# Shaping a nanobody against DNA recombination-mediator protein A

An arginine at the end of a helix stands out at this site on bacterial DNA recombination-mediator protein A, with a valine beside it and a glycine-rich loop nearby. The binder is a 122-residue nanobody. All the structures and binding outcomes here come from computation, and none has been measured.

Target sequence, possibly a single domain: MSIVGVTGHSNLTDRSIEIVRHEMIDRLRSRSDGLVGMSCLARGADQAFADAVLQLGGVLEVVVPASDYFTAISDPVSRERCDKYLRVAARTVTMPHETSGPVAYLSASKYLIDRCDVLIAVWDGSPPTGGGGTAAAVAYARELGRIIDVVWPEGAVRSG

Starting nanobody: QVQLVESGGGLVQAGASLRLSCAASGSISSSPYVRFGWYRQAPGKQRELVAAIVPRTGRTNYADSVKGRFTISRDRAKNMVYLQMNSLKPEDTAVYYCNFIELTPDGLYDSWGQGTQVTVSS

Numbering runs sequentially along each chain and follows no antibody scheme. Each step makes replacements in the best design so far and is compared with it.

## Step 1: Leu108Asn

Leu108, in the nanobody's CDR3, lies against target Lys84 and Tyr85 and makes a backbone hydrogen bond to Lys84. With asparagine there, predicted affinity decreases sharply, so leucine stays. The variant has no reliable pose to inspect, but a small polar amide is probably a poor substitute for hydrocarbon against a tyrosine ring and a lysine's carbon chain.

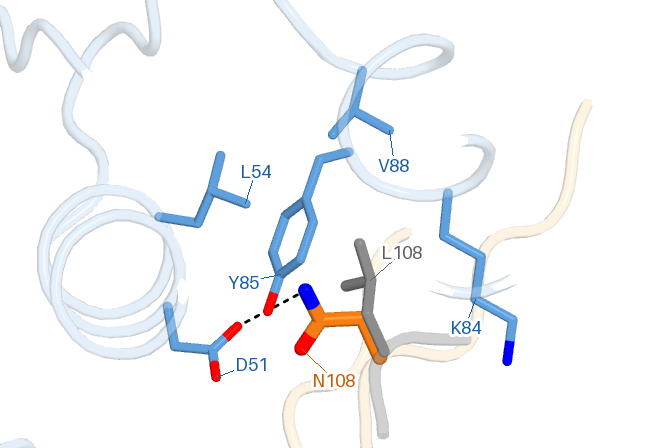
Leu108Asn near target Lys84, Tyr85 and Val88, with the old side chain gray, the new one orange and target residues blue. Here and below, any dashes link polar atoms that lie close in one sampled model; the text counts only contacts that most of the models share.

## Step 2: Val54Pro

Val54 in CDR2 only grazes target Gly57. Predicted affinity decreases, and valine is retained. Proline grazes the same glycine, while binder Arg59 adds contact with target Asp33. Those contacts don't explain the loss, though proline may constrain the loop unfavorably.

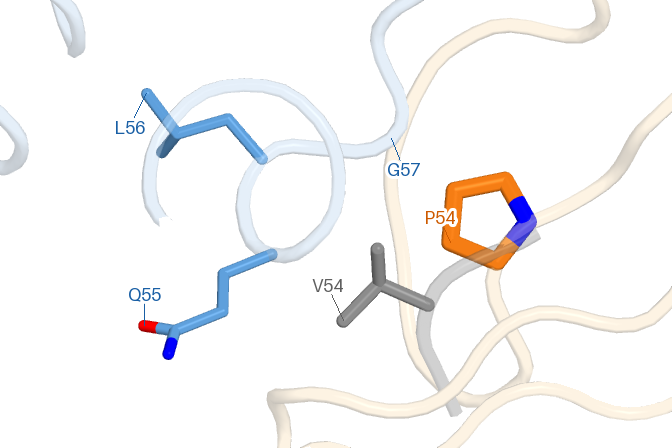
Val54Pro beside target Gln55, Leu56 and Gly57.

## Step 3: Ile101Met

Ile101 in CDR3 rests on target Val88. This replacement increases predicted affinity and is carried forward.

Methionine keeps the Val88 contact and also reaches target Leu54. Its longer, flexible chain seems suited to spanning these two hydrophobic residues. Elsewhere, binder Leu108 now meets Val88, and framework Leu49 gains a backbone-to-backbone hydrogen bond with target Ala90.

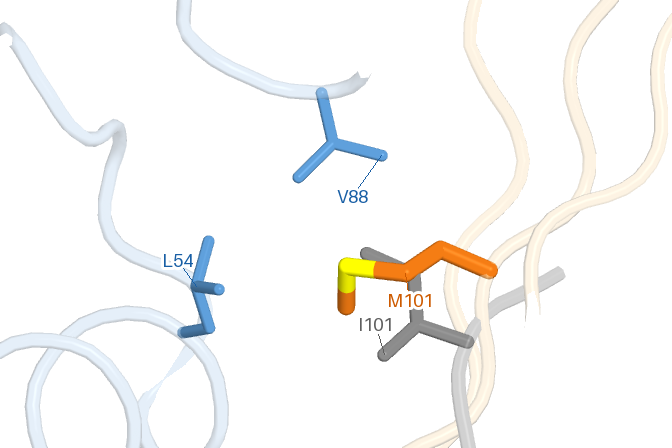
Ile101Met with target Leu54 and Val88.

## Step 4: Asn61Asp + Leu103Pro

Asn61 in CDR2 contacts target Val59, while Leu103 in CDR3 covers target Leu54 and Gln55. The pair brings a large decrease in predicted affinity and is discarded.

No dependable pose emerges. Aspartate would put a charge beside a valine, and proline would shorten a hydrophobic side chain while restricting CDR3. Either could be responsible.

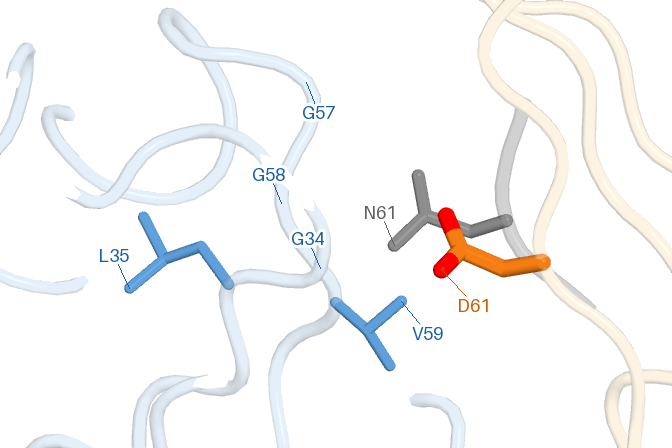
Asn61Asp near target Gly57, Gly58 and Val59.

## Step 5: Tyr33Phe + Val54Ile + Arg56Gly

Tyr33 in CDR1 both lies against and hydrogen-bonds to target Gln55. In CDR2, Val54 skims target Gly57 and Arg56 has no consistent contact. Predicted affinity increases, and all three replacements join the best design so far.

Phe33 stays against Gln55 without the hydrogen bond, suggesting that the hydroxyl is dispensable. Ile54 settles onto Gly57, where the lack of a side chain plausibly leaves room for an extra carbon. Gly56 makes no steady contact, and binder Arg59 gains a hydrogen bond to the backbone of target Ser32. No single replacement can be given the credit.

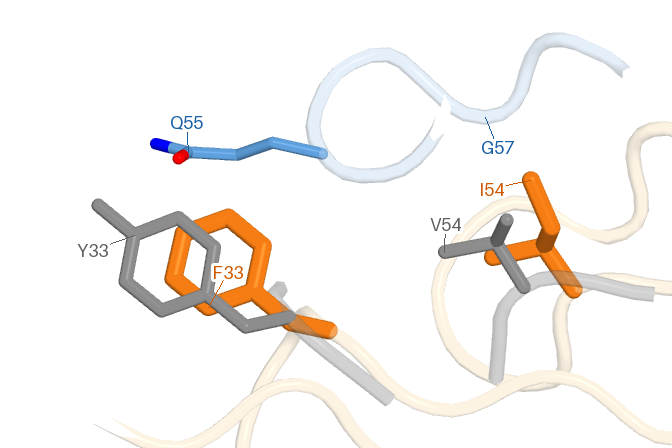
Tyr33Phe and Val54Ile with target Gln55 and Gly57.

## Step 6: Arg59Thr + Met101Ala

Arg59 in CDR2 leans on target Ser32 and hydrogen-bonds to its backbone, and Met101 spans target Leu54 and Val88. Shortening both decreases predicted affinity steeply, and neither replacement is kept.

Thr59 only brushes target Ser32 and Leu56, and Ala101 has no steady partner. Binder Leu103 slips off Leu54, and Leu49 loses its bond to Ala90. New hydrogen bonds from binder Gln46 and Asn61 to the target backbone apparently cannot make up for the lost reach and packing.

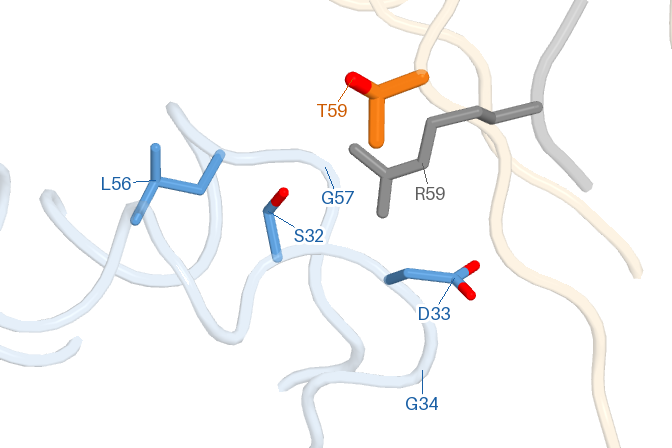
Arg59Thr near target Ser32, Asp33 and Leu56.

## Step 7: Pro32Asp

Pro32 in CDR1 has no lasting contact with the target. Predicted affinity is essentially unchanged, and proline stays. Aspartate finds no partner either, which probably explains the tolerance. Binder Arg59 loses its hydrogen bond to target Ser32, so that particular bond seems to count for little.

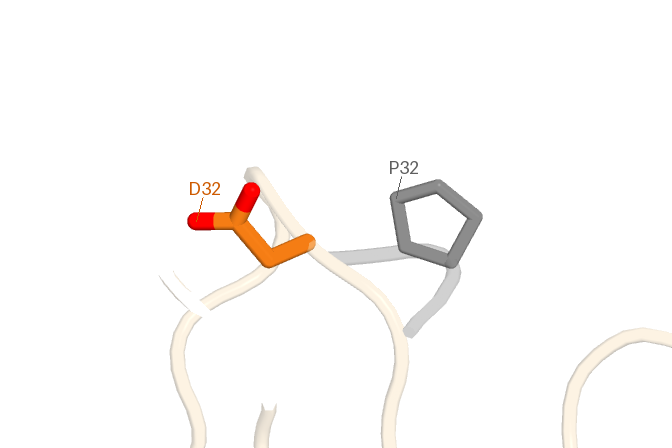
Pro32Asp, with the old binder overlaid on the new pose and no target residue close enough to draw.

## Step 8: Val34Ser + Pro55Ala + Met101Ile

Neither Val34 in CDR1 nor Pro55 in CDR2 steadily touches the target, while Met101 contacts target Leu54 and Val88. The result is a large decrease in predicted affinity, and the set is dropped.

Ser34 and Ala55 also lack steady contacts. Ile101 holds Val88 but gives up Leu54, reversing the gain in reach from step 3. That probably contributes, though the other two replacements may also disturb their loops.

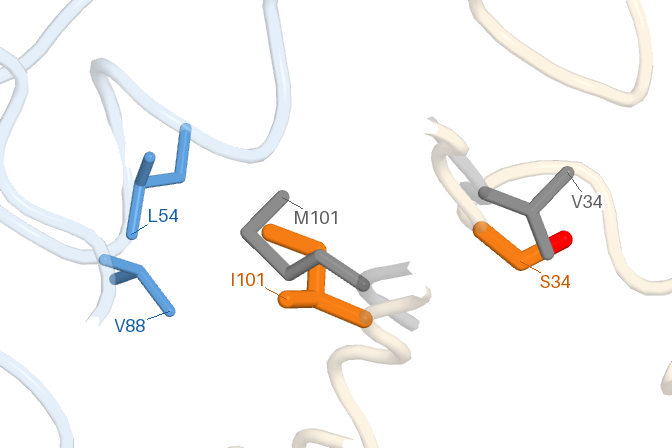
Met101Ile and Val34Ser, shown with target Leu54 and Val88.

## Step 9: Arg35Val + Asn61Ala + Leu108Met

Arg35 in CDR1 lightly touches target Leu54, Gly58, Val59 and Val88. Asn61 sits against target Val59, and Leu108 against target Lys84 and Val88, with its backbone bond to Lys84. Predicted affinity decreases greatly, so the best design so far stands.

The model cannot place this variant with confidence. Two side chains shrink and a third loses its branch, which might loosen the fit, but their effects cannot be separated.

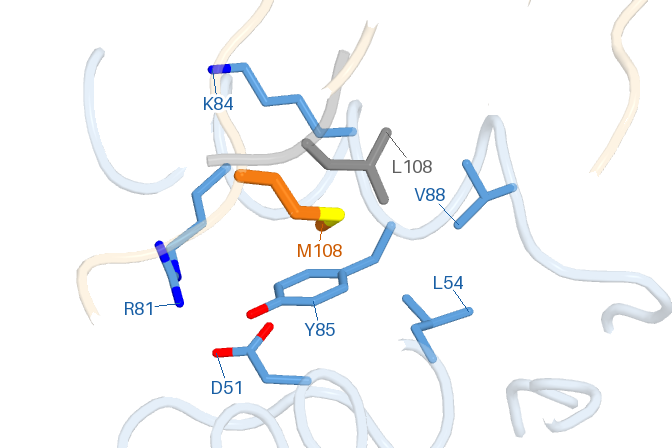
Leu108Met among target Leu54, Lys84, Tyr85 and Val88.

## Step 10: Arg35Pro

Here binder Arg35, with its glancing contacts on target Leu54, Gly58, Val59 and Val88, is replaced alone. A sharp decrease in predicted affinity follows, and arginine remains.

There is no trustworthy pose. Those light contacts may matter collectively, or proline, which lacks a backbone NH, may distort the strand leading out of CDR1.

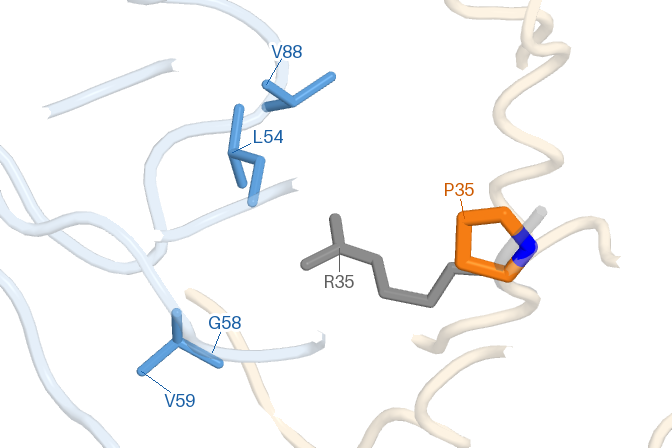
Arg35Pro overlaid on the earlier design's pose, with target Leu54, Gly58, Val59 and Val88.

## Step 11: Leu108Phe

Binder Leu108 nestles against target Lys84 and Val88 and bonds to Lys84 through the backbone. With phenylalanine, predicted affinity decreases substantially, and leucine is kept.

The ring preserves all those interactions and adds target Leu54 and Tyr85, so the contacts don't account for the outcome. Taken with Leu108Asn, it suggests that this spot needs a particular size and shape as well as hydrophobicity.

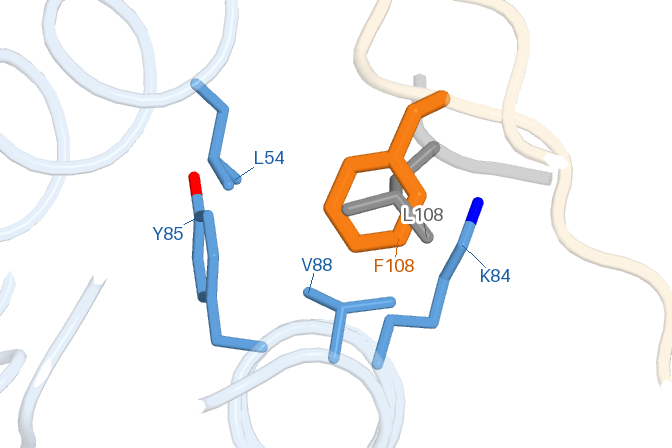
Leu108Phe with target Leu54, Lys84, Tyr85 and Val88.

## Step 12: Phe33His + Arg59Val

Binder Phe33 rests on target Gln55, and binder Arg59 contacts target Ser32 and bonds to its backbone. Together the replacements decrease predicted affinity and are set aside.

His33 still lies on Gln55, but Val59 of the binder merely grazes target Ser32, Leu56 and Gly57. As with threonine, a short side chain seems unable to cover arginine's distance, although the more polar ring at position 33 could share the blame.

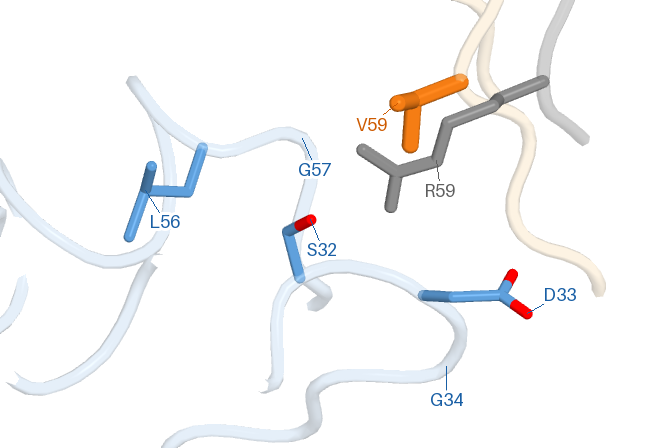
Arg59Val near target Ser32, Leu56 and Gly57.

## Step 13: Ile54Phe + Leu108Gln

Binder Ile54 sits on target Gly57, and Leu108 on target Lys84 and Val88. Predicted affinity shows a large decrease, and both original residues stay.

No convincing pose is found. Glutamine may repeat the problem of asparagine at position 108, placing an amide on a largely nonpolar patch. The effect of Phe54 alone is unknown.

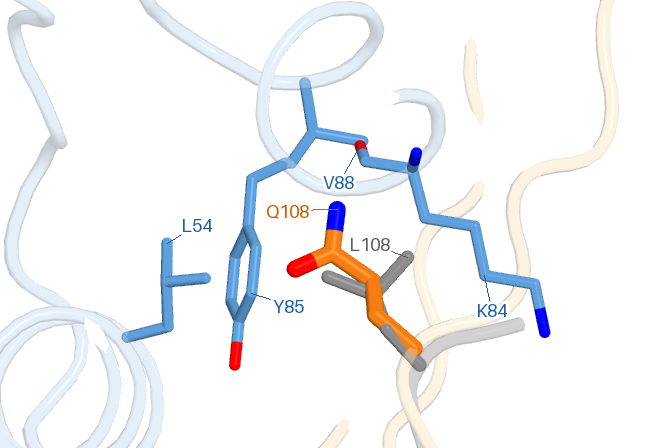
Leu108Gln overlaid on the earlier design's pose, with target Leu54, Lys84, Tyr85 and Val88.

## Step 14: Arg59Asn + Leu108Glu + Asp110Glu

Binder Arg59 engages target Ser32, and Leu108 contacts target Lys84 and Val88. Asp110 in CDR3 forms a salt bridge with target Arg87 and also touches Val88. This combination decreases predicted affinity heavily and is not adopted.

The pose is too uncertain to read. Glu108 could in principle pair with Lys84, but it sacrifices leucine's hydrophobic surface. Asn59 is shorter than arginine, and Glu110 keeps the charge at a different reach, so there are several possible causes.

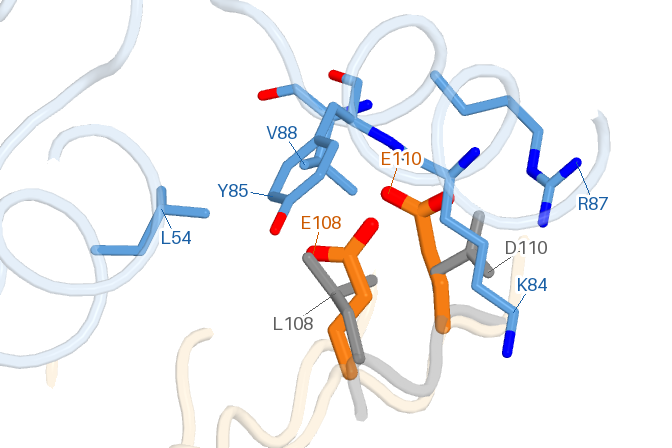
Leu108Glu and Asp110Glu overlaid on the earlier design's pose, with target Lys84, Tyr85, Arg87 and Val88.

## Step 15: Val34Tyr + Thr57Ile

Val34 in CDR1 and Thr57 in CDR2 both lack steady target contacts. Predicted affinity increases, and both replacements are kept.

Tyr34 has no steady contact either, while Ile57 lightly touches target Leu56 and Gly57. Binder Asn61 gains a hydrogen bond to the Gly57 backbone, but that bond also appears in steps 6, 8 and 12, so it is a weak explanation. Better loop support or a little extra hydrophobic cover is possible, and neither replacement is tested alone.

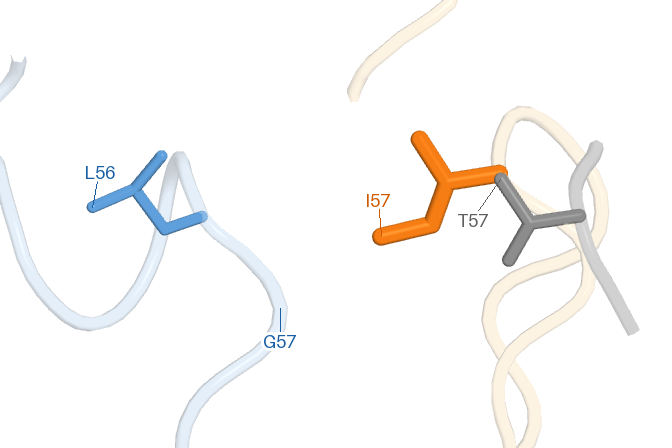
Thr57Ile beside target Leu56 and Gly57.

## What this target wants from a binder

The best design overall carries Tyr33Phe + Val34Tyr + Val54Ile + Arg56Gly + Thr57Ile + Ile101Met. Its predicted affinity is far higher than the starting nanobody's, and its interface is modelled with confidence.

Final nanobody: QVQLVESGGGLVQAGASLRLSCAASGSISSSPFYRFGWYRQAPGKQRELVAAIIPGIGRTNYADSVKGRFTISRDRAKNMVYLQMNSLKPEDTAVYYCNFMELTPDGLYDSWGQGTQVTVSS

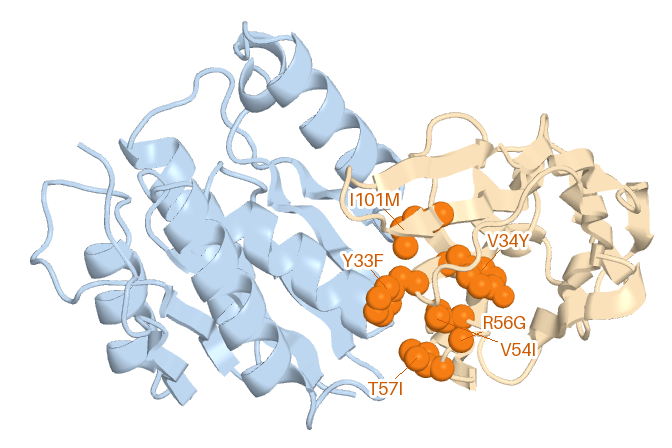
The whole final complex, with the target pale blue, the binder pale orange and side chains that differ from the start as orange spheres.

The predictions favor well-fitted hydrophobic side chains from CDR3: a long, flexible methionine at 101 across target Leu54 and Val88, and leucine at 108 against target Lys84 and Val88. Binder Leu103 and Phe33 extend this cover over target Gln55.

In CDR2, the favored design has isoleucine at 54 on target Gly57, a long arginine at 59 reaching target Ser32, and asparagine at 61 bonding to the Gly57 backbone. These preferences rest mostly on combined replacements.

Target Arg87 pairs with binder Asp110 and lies against framework Trp112. Framework Tyr39, Gln46, Arg47 and Leu49 hydrogen-bond to the target backbone at Val88, Thr92, Arg87 and Ala90, respectively. These framework residues are never varied, so their importance is inferred from the pose alone.

The predictions disfavor polar or aromatic residues at binder position 108, proline at 35 or 54 and, less certainly, short side chains at 59 and 101. They also show that extra contacts do not guarantee a gain, as phenylalanine at 108 touches more of the target than leucine and fares much worse.